# Minibinder variants against a DUF4166 domain-containing protein

The target is a DUF4166 domain-containing protein from Streptomycetaceae.

Target sequence: MARKPQQPDPAAAWLPIDDYLWHTCDIVADIVEGRVDRRPRMASMARLQPGERVLACGPAQRFTLRQAGDGSYRHQGGFAFGSPAFVAGAVAVNAMGNAARRRQAAQDMVPRWMPDGGGEATITEQGVYLAHPISPLTLGFTGLDAIDLPTLDAFEGRFRDVHSGHYISIRLHSPWAPLMFVLGALAAFPAHPRLLGGAWLPPGFLYKCAVYGRPVRPVPDVVPGMAAAPAPPPPPSMPPSVPPPPHNPYG

Starting binder sequence: PRFHLSARTGELSGTAPAKNAPIFEKLKKLYKKLFRVEKRGKSRKNRRKARRIARKIRKLLARARQ

Modelled complex:
């Protein structure tokens, strides 16, 4: 009989990413409980809609799935095709010989994640605004065709470009990627399997929070991954000498 | 695992360990059913059916994590 997966070691160090995850859960709990208006106001240079409220700000690096096209085995940029299987084919092309690789590259058949710049992201219930001096981005959740969280630091979204009619896939690499995902899922993909399965949080994260004296408020009826954690072990009979982790100043 | 849920068609694609293949085949069928129920409209009956389907999905996803 296979052993069950073990929860993370409760003595594991509290890392900077845990602060972002904790604040993500805290923001989500305030949304579900209707308490967002009690959160501290945050300034942002983003041009928000009337009544839109900033939930978090932080760094993000943008990648766009496209084929480079300048003739040095790069494809023309700017497009992602919307097929669900489209990401899976790149490895087979790389196993081909030099002549085939040159022909494939000239045919713009192998899409790659191309860096598109970074900046400050402003995150609201409606979307993500990415500041950039040349190519700012506004990514409204309800305009997306698909979302995912391929890693805990990468939010992925797909939308249809109105001018070309093609689908564009973007990844935002950010410590706020889980927040972007869960807000996008709540706004536009409430049946998303990563939302319903709780797979946007590391296993055992809620228990880790409780061990560190920072329990997450449970809201399992709306966000299934935010269930009540098991009670932590009782503290030692002597006073602890380790202070609680500080609040995350980025939220 | 990787998940791609299409807003346009309701199709679920992704990757999963081979041991979970039967679970994910059931999930693909449930997401198609959920998409059809949601396209019918927002009546009370349709919302109840959608919630029931979502609960089945949650149970299967929990089994896949074990």
């Amino acid at each position: 009989m296979a052993r069950k997966p073990q929860q993370p070691d409760p003595a594991a160090a509290w890392l900077p990413i845990d602060d972002y995850l904790w604040h993500t859960c805290d923001i989500v709990a305030d949304i579900v409980e209707g308490r967002v208006d009690r959160r501290p106001r945050m300034a942002s240079m983003a041009r928000l809609q009337p009544g839109e409220r900033v939930l978090a700000c932080g760094p993000a690096q943008r990648f766009t799935l496209r084929q480079a096209g300048d003739g040095s085995y790069r494809h023309q940029g700017g497009f992602a095709f919307g097929s669900p299987a489209f990401v899976a084919g790149a490895v087979a092309v790389n196993a081909m010989g030099n002549a085939a690789r040159r022909r494939q590259a000239a045919q713009d058949m192998v899409p790659r994640w191309m860096p598109d710049g970074g900046g400050e992201a402003t995150i609201t219930e409606q979307g993500v605004y990415l500041a950039h001096p040349i190519s700012p981005l506004t990514l409204g959740f309800t305009g997306l065709d698909a979302i995912d969280l391929p890693t805990l630091d990468a939010f992925e979204g797909r939308f249809r470009d109105v001018h070309s009619g093609h689908y564009i896939s973007i990844r935002l690499h950010s410590p706020w990627a889980p927040l972007m995902f869960v807000l996008g899922a709540l706004a536009a993909f409430p049946a998303h399997p990563r939302l319903l399965g709780g797979a946007w949080l590391p296993p055992g994260f809620l228990y880790k929070c409780a061990v560190y004296g920072r329990p997450v408020r449970p809201v399992p009826d709306v966000v299934p991954g935010m269930a009540a954690a098991p009670a932590p072990p009782p503290p030692p009979s002597m006073p602890p000498s380790v202070p609680p982790p500080p609040h995350n100043p980025y939220g | 695992p990787r998940f791609h849920l299409s807003a346009r068609t309701g199709e679920l694609s992704g990757t999963a360990p081979a041991k979970n293949a039967p679970i994910f085949e059931k999930l693909k069928k449930l997401y198609k059913k959920l998409f059809r129920v949601e396209k019918r409209g927002k009546s009370r009956k349709n919302r109840r059916k959608a919630r029931r389907i979502a609960r089945k999905i949650r149970k299967l996803l929990a089994r896949a994590r074990q």

All structures and effects on binding described here are computed predictions, not measurements.

## F3N and L61Y

The starting binder is the first template, meaning the best design so far. F3N replaces Phe3 in its first strand, which packs against target Pro193 and Arg194 and forms a backbone hydrogen bond to Asp148. L61Y replaces Leu61 in its second helix, which rests on target Pro193, Leu196 and Gly197.

When introduced together, the mutations are predicted to impair binding severely. No reliable pose emerges. Lost nonpolar surface at position 3 or crowding at position 61 could be responsible.

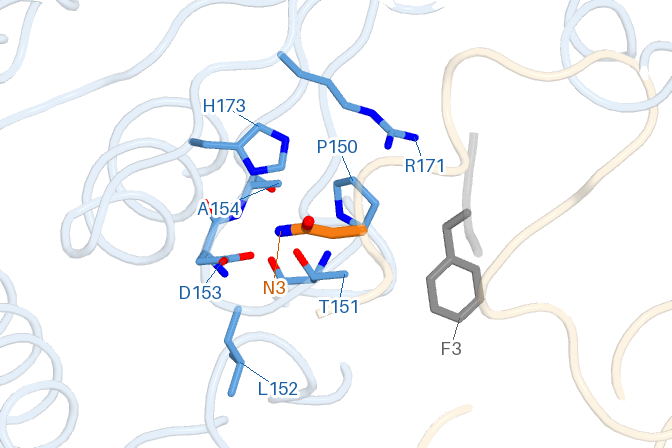
F3N, with the variant laid onto the earlier pose, showing the old side chain in gray, the new one in orange and target residues, including Pro150, Arg171 and His173, in blue. Each close-up shows one of several predicted models, with close polar atoms joined by dashes; the text follows the consensus of the predictions, so the two can differ.

## Y31L

Tyr31, in the binder's first helix, lies against target Ala191 and Pro193 and hydrogen-bonds to the Ala191 backbone. For Y31L, the predicted outcome is a large loss of affinity. The binder cannot be placed with confidence. Leucine is hydrophobic but probably cannot replace the reach and hydrogen bond of tyrosine.

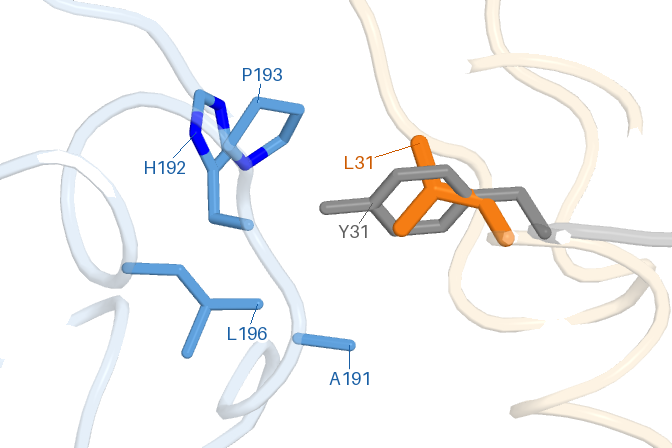
Y31L beside target Ala191, His192, Pro193 and Leu196.

## R2W and L5R

Both mutations fall in the binder's first strand. Arg2 forms salt bridges with target Asp148 and Glu156, close to the like-charged Arg171, while binder Leu5 contacts target Pro193. Modelled binding after R2W and L5R moves downward relative to the template. The pose is uncertain, and the cost may come from either the bulky tryptophan or a charge placed against the nonpolar proline.

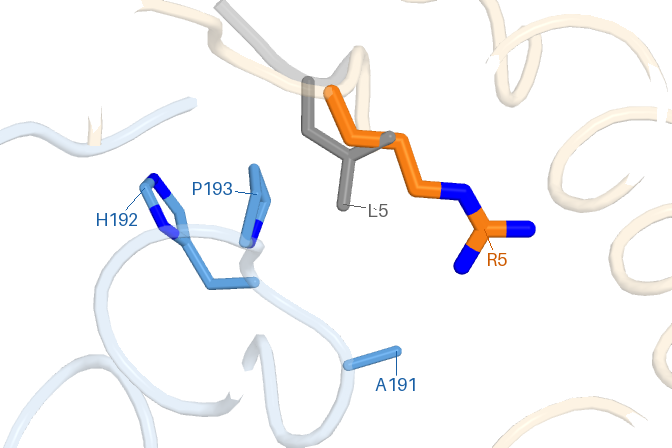
L5R, with the variant laid onto the earlier pose, near target Ala191, His192 and Pro193.

## R2E

R2E reverses the charge of the binder residue that pairs with target Asp148 and Glu156. In this binder, the mutation is predicted to impair binding. There is no dependable pose to inspect, but repulsion between the glutamate and those acidic residues is a plausible cause.

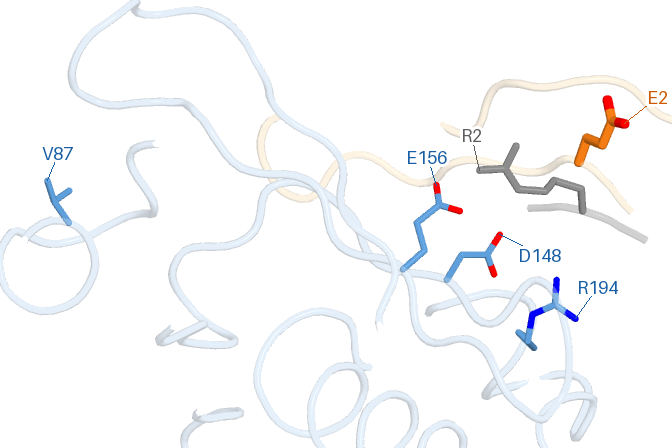
R2E with target Val87, Asp148, Glu156 and Arg194.

## L12I

Leu12 reaches target Pro193 from the binder's second strand. For L12I, the prediction is a loss of affinity. The new contacts cannot be assigned reliably. Since the two side chains are isomers, shape probably matters here, either against the proline or within the binder's own fold.

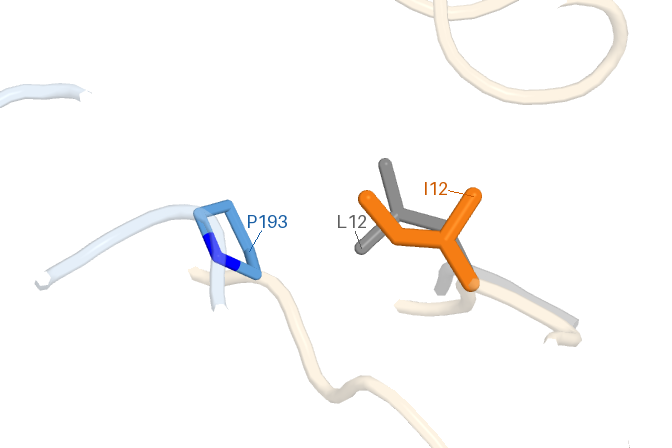
L12I next to target Pro193.

## A7R

Ala7, in a binder loop, touches target Asp145 and Phe189 and shares a backbone-to-backbone hydrogen bond with Asp145. Per the model, binding after A7R moves sharply upward, and this design becomes the template.

Arg7 hydrogen-bonds to the backbone of target Thr142 and Ala188 and packs against both, as well as Phe189. Binder Phe3 also gains contact with target His192. The long side chain likely helps by carrying hydrogen-bond donors to backbone carbonyls that alanine cannot reach.

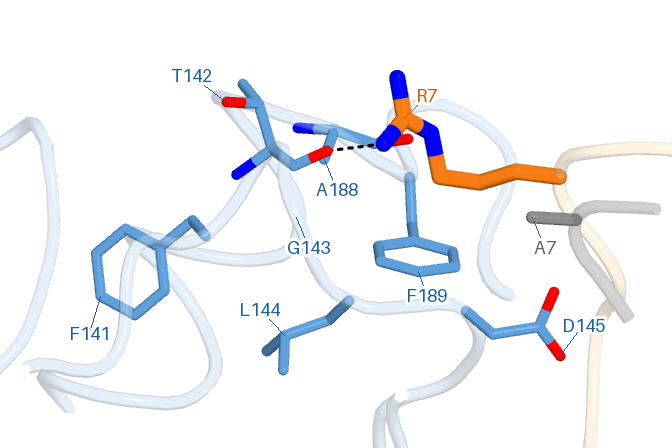
A7R among target residues including Thr142, Asp145, Ala188 and Phe189.

## L61T

L61T puts a smaller, polar side chain where binder Leu61 meets target Pro193, Leu196 and Gly197. When introduced into the template, it is predicted to weaken binding greatly. No trustworthy pose results. A hydroxyl is probably ill suited to this nonpolar patch, where it would give up water with little in return.

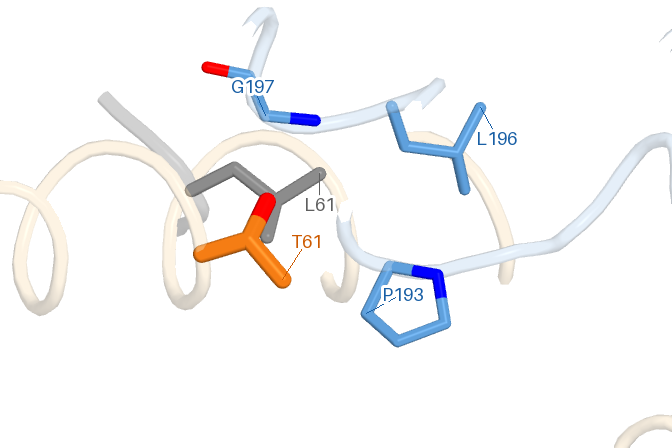
L61T facing target Pro193, Leu196 and Gly197.

## Y31F and R65F

Binder Tyr31 hydrogen-bonds to the backbone of target Ala191. Arg65, in the binder's second helix, does the same with target Gly197 and also touches Ala199. For Y31F with R65F, the computed outcome is a large loss of affinity.

The pose shifts, with Phe31 against target Ala191 and Pro193, and Phe65 against target Gly197 and Ala199. Both sites keep some packing but lose a hydrogen bond, and this design alone cannot apportion the cost.

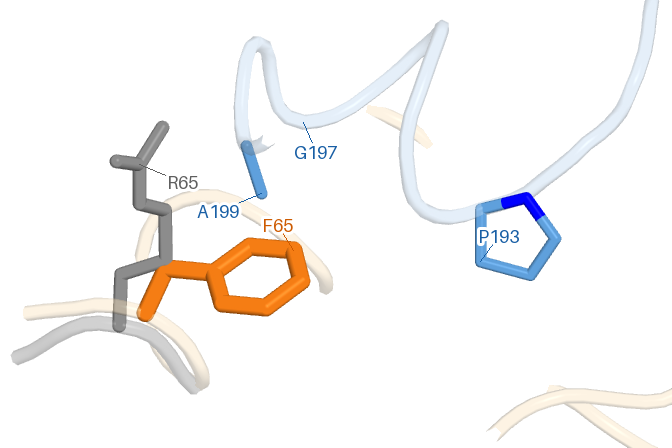
R65F, with the old binder laid onto the new pose, near target Pro193, Gly197 and Ala199.

## R2T and A64M

In the template, Arg2 pairs with target Asp148 and Glu156, touches Pro150 and lies near Arg171. Ala64, in the binder's second helix, has no consistent target contact. Modelled binding after R2T and A64M moves upward, and both mutations are carried forward.

Thr2 only grazes target Asp148 and Arg194, and Met64 makes no lasting contact. Binder His4 gives up target Ala146 and Arg158 for a hydrogen bond to Glu156, while binder Phe3 loses contact with target His192. The Arg2 salt bridges thus appear dispensable. Relief of repulsion from target Arg171 may contribute, but neither mutation can be credited alone.

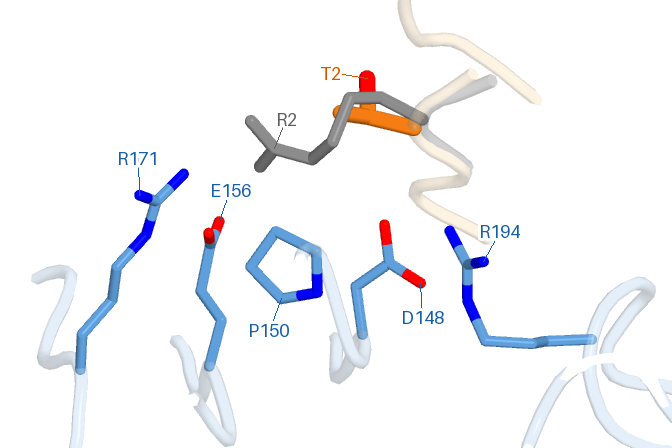
R2T with target Asp148, Pro150, Glu156, Arg171 and Arg194.

## Y31R and L34I

This design alters the binder's first helix, where Tyr31 engages target Ala191 and Pro193, and binder Leu34 just brushes Ala191. Introduced together, Y31R and L34I are predicted to impair binding severely. The complex has no well-defined pose. A flexible, charged arginine may be a poor substitute for the tyrosine ring, although L34I could also contribute.

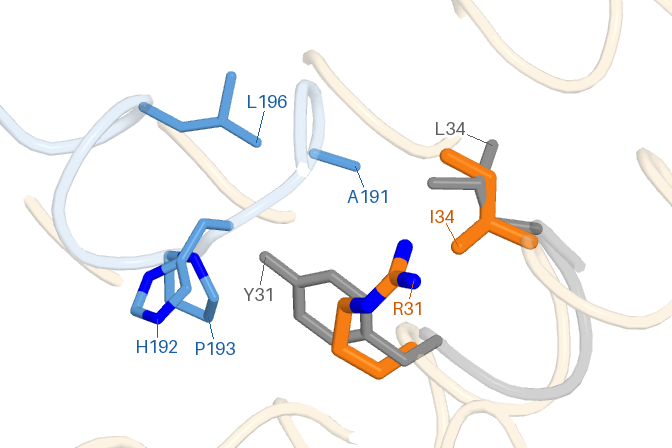
Y31R and L34I beside target Ala191, His192, Pro193 and Leu196.

## L5E

In the current template, Leu5 lightly touches target Asp145, Ala146, Phe189, Ala191, His192 and Pro193. For L5E, the predicted outcome is a large drop in affinity. The binder adopts a different pose, with Glu5 near the like-charged target Asp19. The original site, largely nonpolar and bordered by an aspartate, probably accommodates a carboxylate poorly.

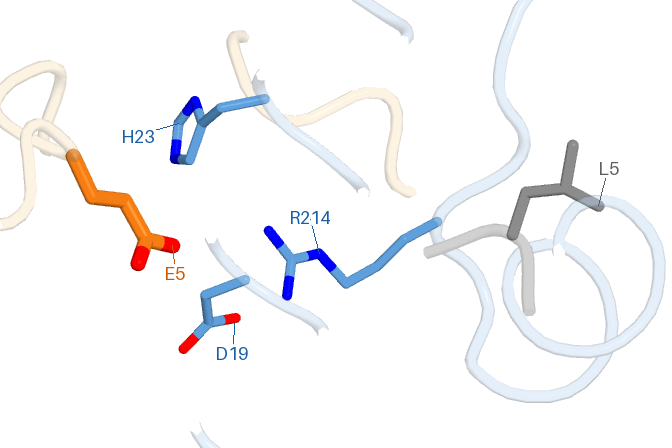
L5E, with the old binder laid onto the new pose, near target Asp19, His23 and Arg214.

## Y31F

Y31F alone removes just the hydroxyl through which binder Tyr31 bonds to the backbone of target Ala191. Per the model, binding moves steeply downward relative to the template.

Phe31 still lies against target Ala191 and Pro193, and binder Arg8 gains a salt bridge with target Asp145. Because the ring contacts survive, the missing hydrogen bond is the likely cause, consistent with the leucine and arginine designs.

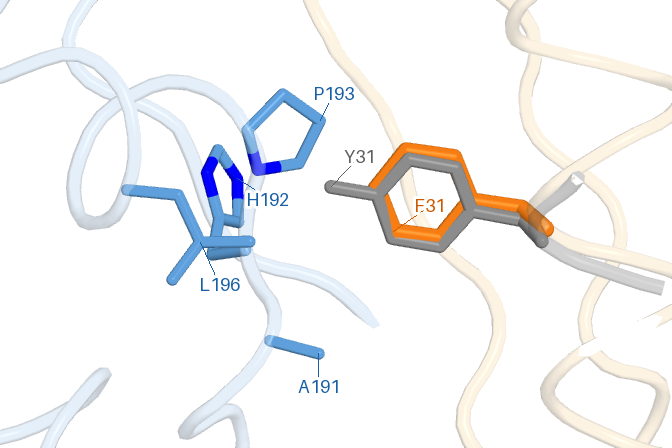
Y31F with target Ala191, His192, Pro193 and Leu196.

## A54I

Ala54 sits in the binder's second helix without any persistent target contact. When introduced into this binder, A54I is predicted to improve binding, and it joins the template.

Ile54 makes marginal contact with target Leu196, which binder Arg58 no longer packs against, and binder Arg8 settles against target Asp145. Extra hydrophobic bulk near Leu196 may help, but these small changes do not fully explain the gain.

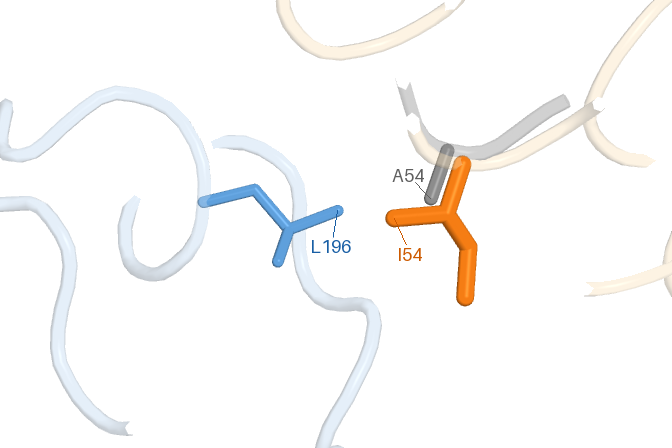
A54I near target Leu196.

## L5H

Binder Leu5 now packs against target His192 and Pro193. For L5H, the expected outcome is a loss of affinity. His5 keeps the contact with target Pro193 and touches Ala191 instead of His192. Together with the arginine and glutamate designs, this suggests that the site prefers a nonpolar side chain.

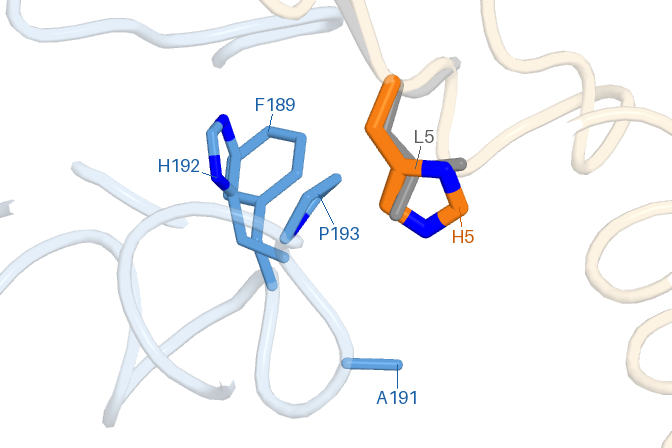
L5H among target Phe189, Ala191, His192 and Pro193.

## F3Y

F3Y adds a hydroxyl to binder Phe3, which rests on target Pro193 and Arg194 and has a backbone hydrogen bond to Asp148. Modelled binding moves neither up nor down appreciably, and the template keeps Phe3.

Tyr3 preserves these contacts and adds target His192, while binder Ser6 gains a hydrogen bond to target Asp145. The shared aromatic ring seems to be what counts.

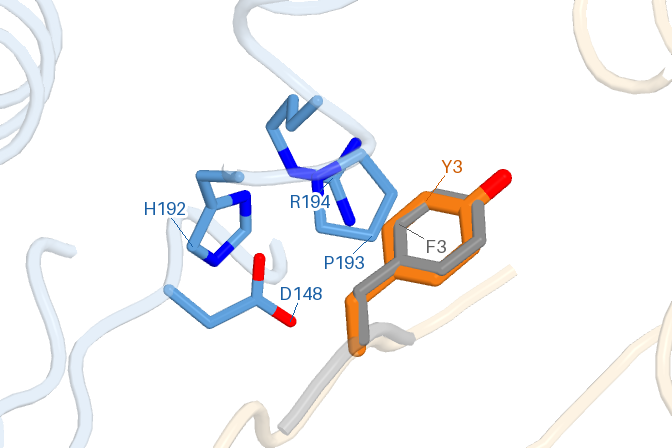
F3Y with target Asp148, His192, Pro193 and Arg194.

## R65Y

Binder Arg65 hydrogen-bonds to the backbone of target Gly197. Introduced into the template, R65Y has essentially no predicted effect on binding and is not retained.

Tyr65 lies against target Gly197 and Ala199. Binder Arg58 regains target Leu196, and binder Leu5 loses target Pro193. New packing may offset the lost hydrogen bond, or that bond may contribute little.

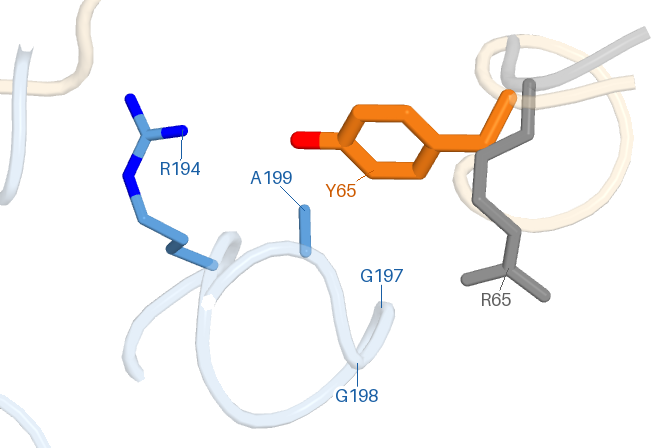
R65Y beside target Arg194, Gly197, Gly198 and Ala199.

## R7A and Y31F

In the template, Arg7 bonds to the backbone of target Thr142 and Asp145 and contacts Ala188 and Phe189, while binder Tyr31 bonds to target Ala191. For R7A with Y31F, the predicted outcome is a large loss of affinity.

Ala7 retains only target Phe189, and Phe31 packs without its hydrogen bond. Binder Arg8 leaves target Asp145, though binder Phe3 gains a backbone hydrogen bond to target His192. The earlier single mutations suggest that both changes are costly.

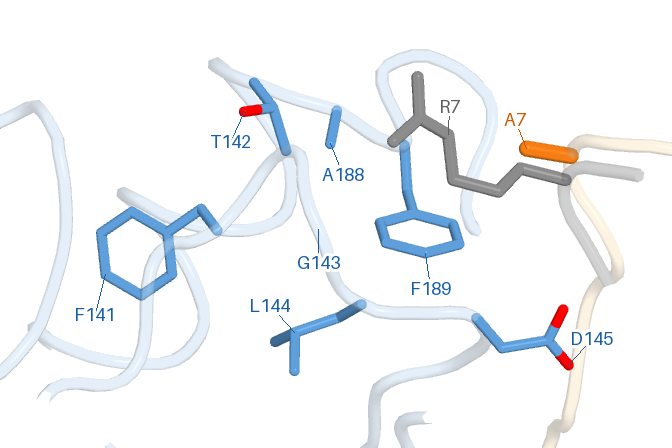
R7A among target residues including Thr142, Asp145, Ala188 and Phe189.

## L61V

L61V shortens the binder side chain that covers target Pro193, Leu196 and Gly197. Per the model, binding stays about level with the template, which keeps Leu61.

Val61 holds the same contacts. Binder Ile57 and Arg58 pick up target Leu196, and binder Arg65 bonds to the backbone of target Gly198, while binder Leu5 and Leu12 lose target Pro193. Valine resembles threonine in shape, so the loss with L61T probably reflects polarity more than size.

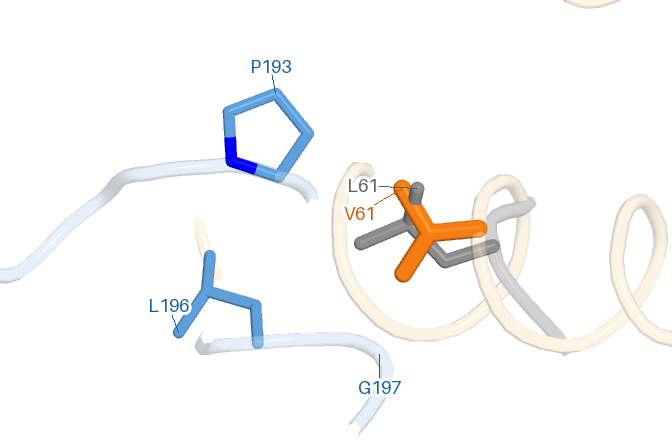
L61V facing target Pro193, Leu196 and Gly197.

## R2T, A7R, A54I and A64M combined

The best design overall carries R2T, A7R, A54I and A64M. Its interface is modelled with confidence, and its predicted binding is far better than that of the starting binder.

Final sequence: PTFHLSRRTGELSGTAPAKNAPIFEKLKKLYKKLFRVEKRGKSRKNRRKARRIIRKIRKLLARMRQ

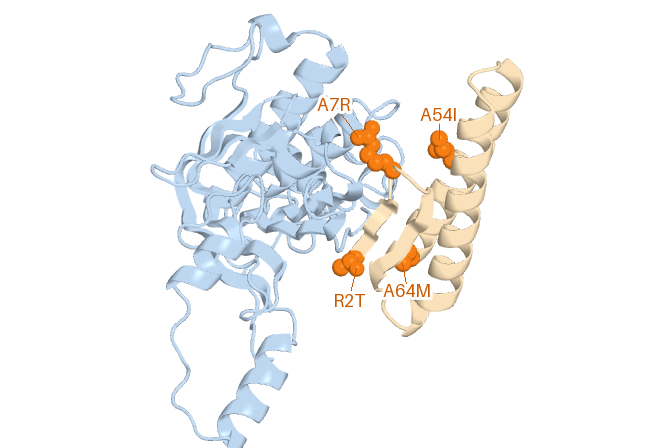
The whole final complex, with the target in pale blue, the binder in pale orange and the side chains that differ from the start as orange spheres.

## What the target wants from a binder

The predictions favor a binder that surrounds target Pro193 and neighboring Leu196 with nonpolar side chains. On the binder, that means phenylalanine or tyrosine at position 3, leucine at 5 and 12, leucine or valine at 61, and isoleucine over alanine at 54. They also favor hydrogen bonds to the target backbone, from binder Tyr31 to Ala191 and from binder Arg7 to Thr142. Binder position 65 accepts arginine or tyrosine, and threonine at 2 is favored in combination with methionine at 64.

The predictions argue against replacing binder Tyr31, even with phenylalanine, or shortening Arg7 to alanine. They also disfavor polar or charged residues at position 5, threonine at 61, isoleucine at 12, and a negative charge at 2, opposite target Asp148 and Glu156.